# Reviewing a nanobody interface with a molluscan fatty-acid binding protein

The starting design was a 115-residue nanobody set against a helical stretch and a nearby loop of its target, a molluscan protein containing a cytosolic fatty-acid binding domain.

Target sequence: MAEKFVGHWKLEKSDNFDEYMKSMGVNVILRKVGNSITNYEEIRVDGDNWEIYITSTFKNQTLKFKLGEEIDETTMDGRKCKSTFTFEDNKLIQIQKGIKSGECDSHMARHIEGDDTLICTFRNIQKDIATVRTFKRYTP

Starting design: QVQLQESGGGLVQAGGSLRLSCAVSGITVSKLIMYWYRQAPGKQRELVAIIIKNDFSAYADSAKGRFTISRDNTKNTVYLQMDNLKPEDTAVYYCNAEFGLGSYWGQGTQVTVSS

This is the structural model for those sequences.
Amino acid sequence: MAEKFVGHWKLEKSDNFDEYMKSMGVNVILRKVGNSITNYEEIRVDGDNWEIYITSTFKNQTLKFKLGEEIDETTMDGRKCKSTFTFEDNKLIQIQKGIKSGECDSHMARHIEGDDTLICTFRNIQKDIATVRTFKRYTP
Amino acid sequence: QVQLQESGGGLVQAGGSLRLSCAVSGITVSKLIMYWYRQAPGKQRELVAIIIKNDFSAYADSAKGRFTISRDNTKNTVYLQMDNLKPEDTAVYYCNAEFGLGSYWGQGTQVTVSS
Repeated sequence: MAEKFVGHWKLEKSDNFDEYMKSMGVNVILRKVGNSITNYEEIRVDGDNWEIYITSTFKNQTLKFKLGEEIDETTMDGRKCKSTFTFEDNKLIQIQKGIKSGECDSHMARHIEGDDTLICTFRNIQKDIATVRTFKRYTP
Repeated sequence: QVQLQESGGGLVQAGGSLRLSCAVSGITVSKLIMYWYRQAPGKQRELVAIIIKNDFSAYADSAKGRFTISRDNTKNTVYLQMDNLKPEDTAVYYCNAEFGLGSYWGQGTQVTVSS
């Protein structure tokens, strides 16, 4: 159910995130930043229209999208990408395509466990390297 | 308007130290992501150090253990302390600030390390 995604989420832990970022071409300095900060996500859902507000002590990002429609995205590490979101089997799936020749693409799945845990599984499609990031629901 | 001005460069012998300053006007440094880059003749500009809003800092491997980035909010200034300098540290050093969608650069300060 998409409504389970609605609310405020705080990053609790990351598994294999440094290797995932390295596989995506993120330089060592930005990886050190990424490994040291926490992220917050606020998710809003209205039918096929979603908003994800990502905040941190580094940079903030807003993703506003309609399921099935491609958007332009700039990642926090500065890569320009094309992203399409679908909702399948109670998972929000993002296919993030790199624009520059040689850049990798990412399959980014979000699903809810119980009522309070958001699991984000991000996978470099070309190299098959994945990270799992666990968020917990919180009241801001 | 946001302006950045580097200072503190110069000629120093290997093993010596310099402190670079990046004076910021037009915006409070505590709200900025601040970067130090360097560019040697004939080389690509490389990122050397970053400091973010909560004062977390990170360094290129070539600078780790020798360089320290810091900020002084009362002087609205960001510093790069460079210790145990080596000839390969010879470059023009630039500070760079990001705020929202804006990116602001200083003019650079030359650091020359003699052997």

All structures and binding outcomes here were computed, not measured. Numbering runs sequentially along each chain, without an antibody scheme.

On the helical side, binder L47, I50 and A60 gathered around target I29, with I50 also reaching target V33. Binder F56 lay across target K32, V33 and S36. That lysine also rested against binder A58, hydrogen-bonded to the backbone of Y59 and formed a salt bridge with D61, while the binder's like-charged K64 sat nearby. Along the target loop, T57 to K59, binder I33, I52 and N54 made close contact, and binder E98 paired with the charge of target K59. All mutations below were in the binder.

## 1. K53L

Predicted affinity with K53L was essentially unaltered. The CDR2 lysine had only grazed target S56, T57 and F58, and leucine just brushed T57, while binder I52 gained contact with target V33. The positive charge apparently contributed little. The starting design was retained.

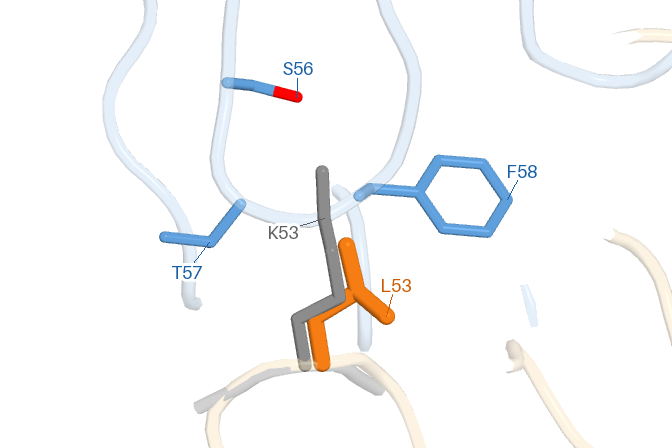
K53L beside target S56, T57 and F58, with the old side chain in gray, the new one in orange and target residues in blue. Throughout, dashed lines are the polar contacts of just the one model drawn; only those that persist from model to model count as bonds in the text.

## 2. A58V and Y59D

For the A58V and Y59D variant, modelled affinity held about steady. In CDR2, valine kept alanine's contact with target K32 and also reached target I29. Aspartate only skimmed those residues, and the backbone hydrogen bond to K32 disappeared. Target K32 also lost contact with binder F56 and was no longer near binder K64. Gains and losses may have cancelled, and neither mutation was kept.

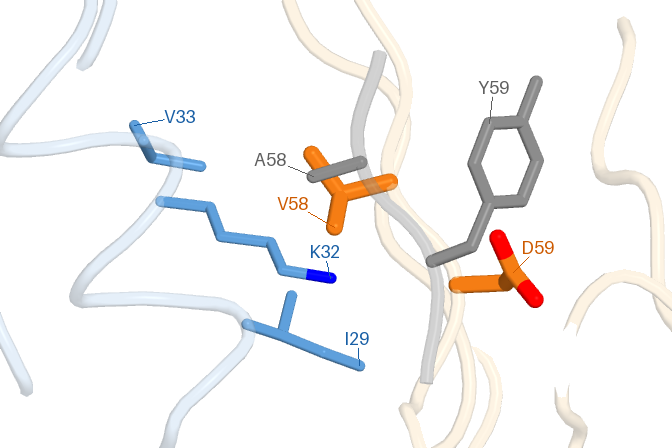
A58V and Y59D with target I29, K32 and V33.

## 3. I50L

Compared with the best design so far, I50L was predicted to reduce affinity. This CDR2 isoleucine had nestled against target I29 and V33, whereas the variant could not be placed reliably. Leucine has the same size and a similar hydrophobicity but branches farther from the backbone, which suggests that this patch was sensitive to shape. I50 stayed.

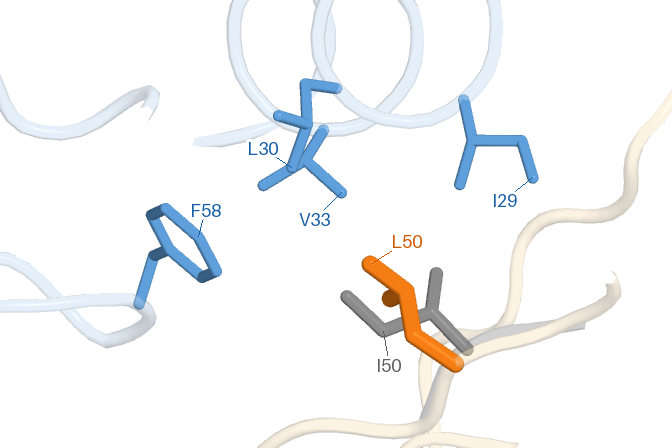
I50L with target I29, L30, V33 and F58.

## 4. Y35H and E98D

With Y35H and E98D, predicted affinity was severely compromised. Y35 in CDR1 had lightly touched target F58 and K59, and E98 in CDR3 had formed the salt bridge to K59. No dependable binding arrangement emerged. A smaller, more polar ring or a shorter acid could have weakened the hold on the loop, but their effects were not separated. The pair was dropped.

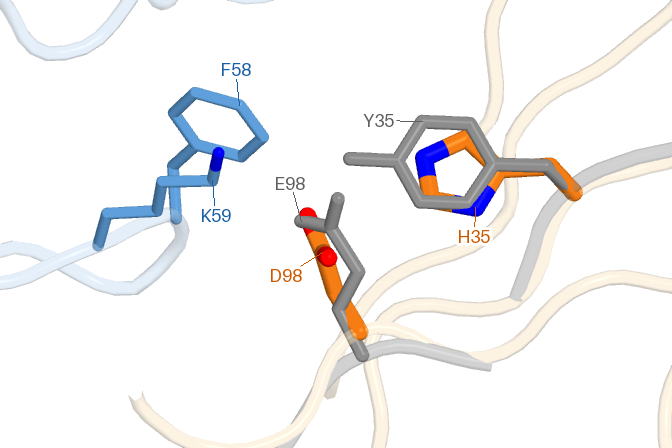
E98D and Y35H laid onto the earlier design's pose, near target F58 and K59.

## 5. I52M and F56S

For the I52M and F56S variant, computed affinity declined sharply. These CDR2 residues had covered both halves of the site, I52 against target T57 and F58, and F56 against the helix. The variant's position was uncertain. Serine probably gave up much of the helix coverage, and flexible methionine may have fitted the loop less well. Neither was carried forward.

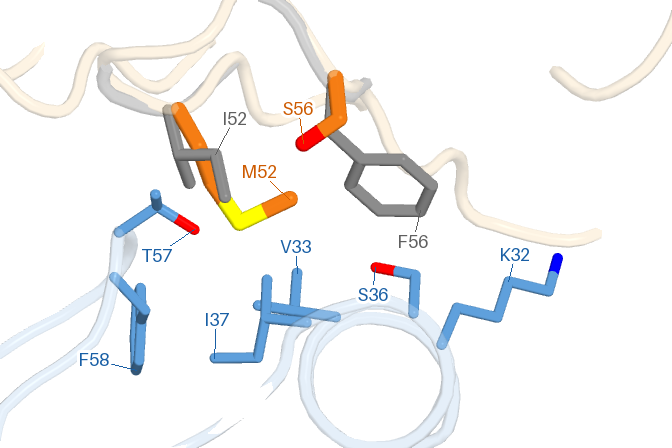
I52M and F56S overlaid on the earlier pose, with target K32, V33, S36, T57 and F58.

## 6. A58W

A58W was predicted to reduce affinity greatly relative to the best design so far. Alanine had sat directly against target K32, and the tryptophan variant found no convincing fit. Valine had been tolerated here alongside Y59D, so there was plausibly room for a small side chain but not a bulky double ring. Alanine remained.

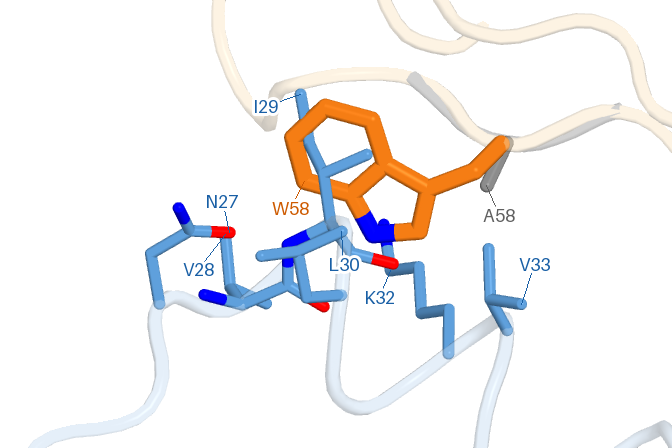
A58W superimposed on the earlier pose, beside target N27 through V33.

## 7. I33T, N54D and A58Y

Expected affinity with I33T, N54D and A58Y was heavily compromised. Previously, I33 in CDR1 had contacted target F58 and K59, while N54 and A58 in CDR2 had met target T57 and K32 respectively. The new contacts could not be established. Crowding by tyrosine would fit the A58W result, although this design did not isolate it. The set was discarded.

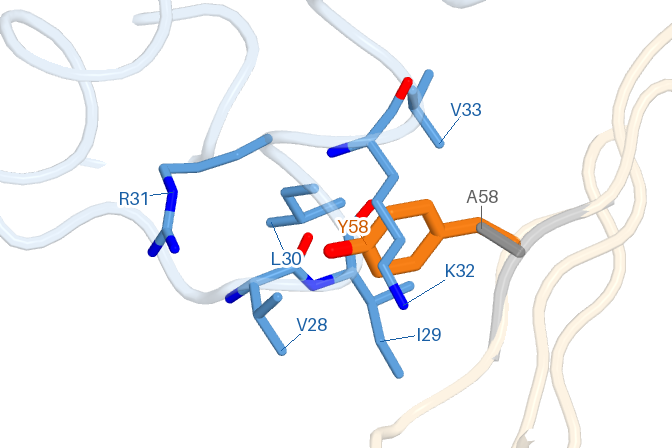
A58Y laid onto the earlier pose, beside target V28 through V33.

## 8. I50F and F56N

For the I50F and F56N variant, modelled affinity fell steeply. Both original side chains had leaned on the helix around target V33, and the variant had no trustworthy placement. Phenylalanine may have overfilled position 50, while asparagine offered a small polar group in place of a broad nonpolar face. The starting design remained the best so far.

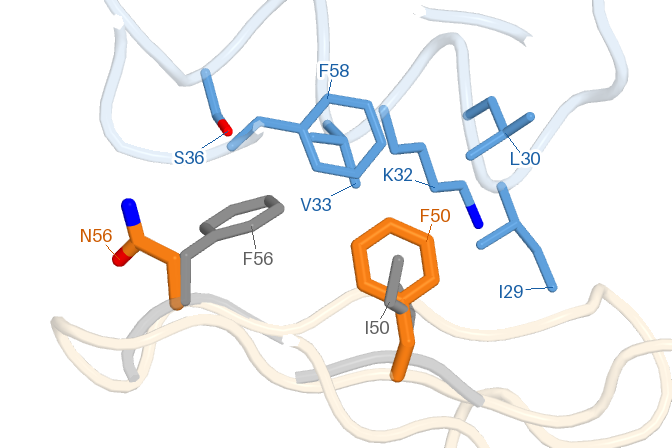
I50F and F56N overlaid on the earlier pose, with target I29, K32, V33 and S36.

## 9. N54D

Compared with the best design so far, N54D was predicted to enhance affinity. Both asparagine and aspartate rested against target T57, so the contacts did not explain the gain. A negative charge in CDR2 might suit a site bearing several lysines, but no new salt bridge appeared. N54D was carried forward, and its result suggested that it had not driven the loss in design 7.

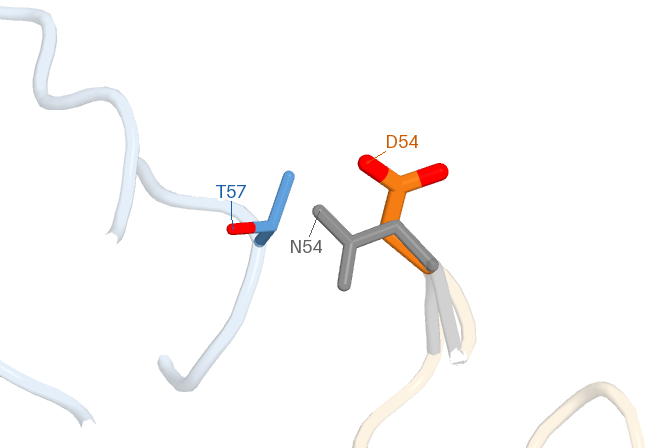
N54D beside target T57.

## 10. Y35M, I52V and F56V

Predicted affinity with Y35M, I52V and F56V was badly compromised. Binder Y35 had bordered the target loop, I52 had pressed against it and F56 had covered the helix. The variant could not be positioned with confidence. All three side chains became smaller, which plausibly left the interface underfilled. The N54D design stayed in place.

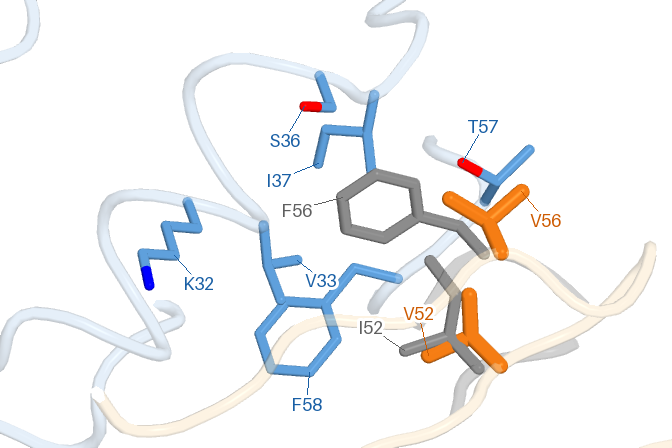
I52V and F56V superimposed on the earlier pose, with target K32, V33, S36, T57 and F58.

## 11. F56V

For the F56V variant, computed affinity dropped sharply. The ring had spanned target K32, V33 and S36, and no reliable complex emerged without it. Valine is hydrophobic but probably too short to cover a turn of helix. This mutation alone was enough for a large loss, making F56 replacement a likely contributor in designs 5, 8 and 10. F56 was retained.

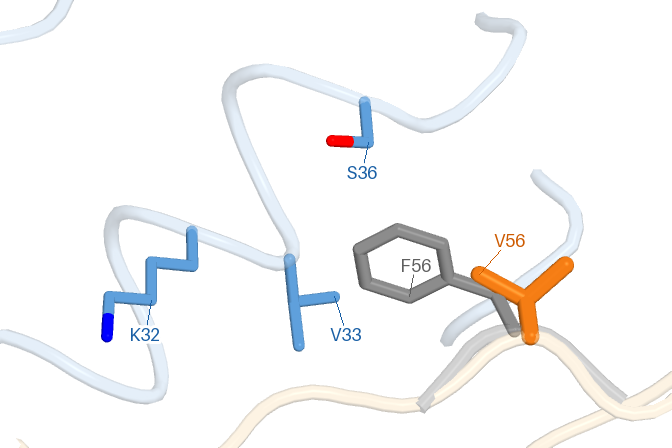
F56V laid onto the earlier pose, with target K32, V33 and S36.

## 12. K53T and Y59F

Together, K53T and Y59F were predicted to leave affinity far below that of the best design so far. Binder K53 had only brushed target T57 and F58, and binder Y59 had bonded to target K32 through its backbone, which phenylalanine could also do in principle. The variant's placement was unresolved, and the old contacts did not explain so large a loss. Both mutations were dropped.

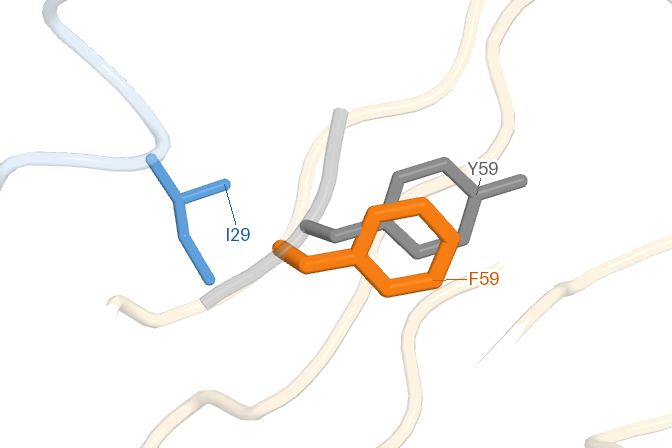
Y59F near target I29.

## 13. K53R, F56L and Y59K

Expected affinity with K53R, F56L and Y59K was severely compromised, and no clear binding geometry emerged. Arginine preserved the charge beside the target loop, but leucine removed the ring lying on the helix, and the new lysine could have been repelled by target K32. The ring's loss was a plausible cause given F56V, though it was not isolated. None was kept.

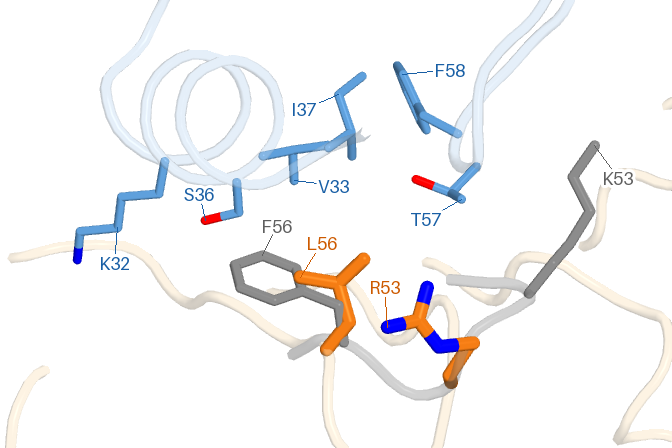
F56L and K53R with target K32, V33, S36, T57 and F58.

## 14. T28A, I33T and K53L

For the T28A, I33T and K53L variant, modelled affinity improved. In CDR1, binder position 28 had no steady target contact before or after. Binder T33 gave up isoleucine's contact with target K59 but stayed against target F58 and hydrogen-bonded to its backbone. Binder L53 settled against target T57 with a backbone-to-backbone hydrogen bond, and binder I52 gained target V33.

Loops often expose backbone groups, so satisfying them may have helped. K53L alone had been neutral in the starting design, and no single mutation could be credited. All three joined N54D in the best design so far.

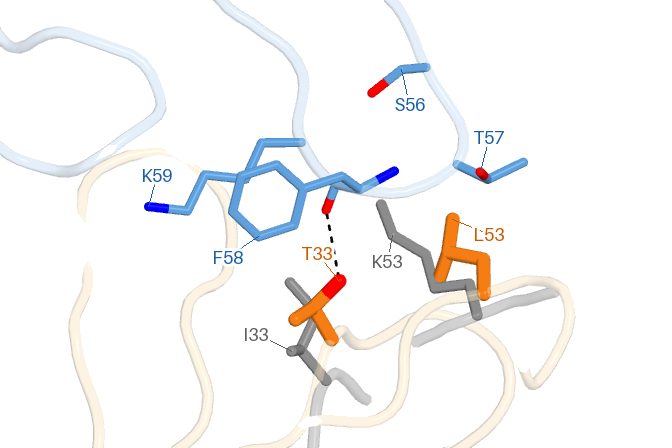
I33T and K53L with target S56, T57, F58 and K59.

## 15. M34V and E98D

Compared with the best design so far, M34V with E98D was predicted to enhance affinity. Neither residue at CDR1 position 34 touched the target consistently. The shorter D98 preserved the salt bridge to target K59, and framework L47 gained contact with target L30, perhaps through a small shift in seating. Both mutations were kept. The loss in design 4 may therefore have reflected Y35H or the different surrounding sequence.

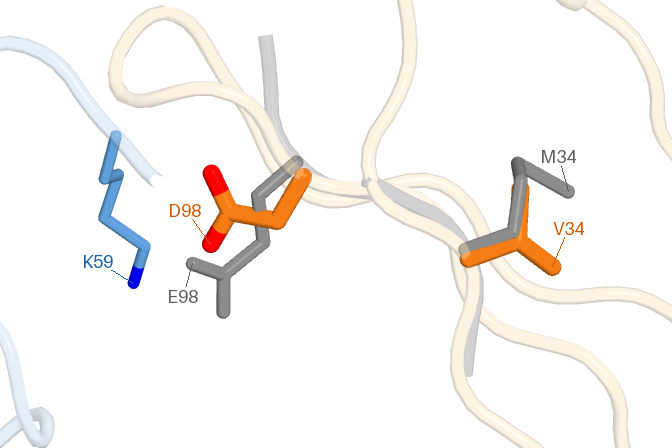
E98D and M34V with target K59.

## The resulting design

Design 15 was the best overall, carrying T28A, I33T, M34V, K53L, N54D and E98D. Its predicted binding was far better than the starting design's, and its interface was modelled with confidence.

Final sequence: QVQLQESGGGLVQAGGSLRLSCAVSGIAVSKLTVYWYRQAPGKQRELVAIIILDDFSAYADSAKGRFTISRDNTKNTVYLQMDNLKPEDTAVYYCNADFGLGSYWGQGTQVTVSS

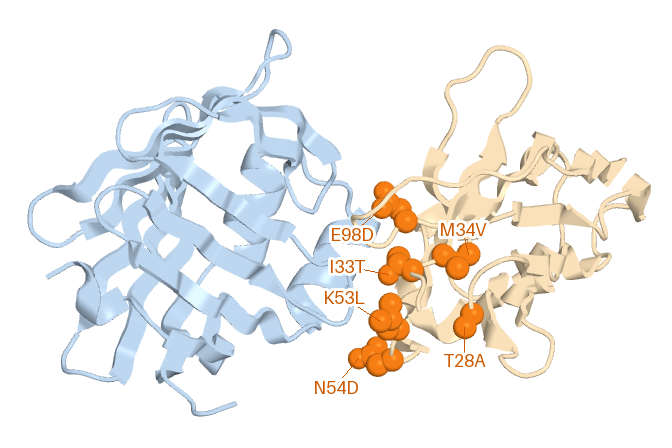
The whole final complex, with the target in pale blue, the binder in pale orange and side chains that differ from the start as orange spheres.

## What this target wants from a binder

Against the target helix, the predictions favored closely fitted nonpolar side chains: binder L47 on target I29 and L30, isoleucines at 50 and 52 bridging target V33 and F58, an aromatic F56, and a small residue at binder position 58.

Along the target loop, they favored close contact combined with polar pairing. Binder T33 and the backbone of L53 supplied hydrogen bonds, D54 sat against target T57, and an acid at 98 met target K59. Binder F99 covered target F58, K59 and N60.

The predictions argued against shrinking binder F56, placing a large ring at 58 or replacing I50, even with leucine. Changes to binder Y35, I52 and Y59 warranted caution, since they were tried only in combinations and none of those improved predicted binding.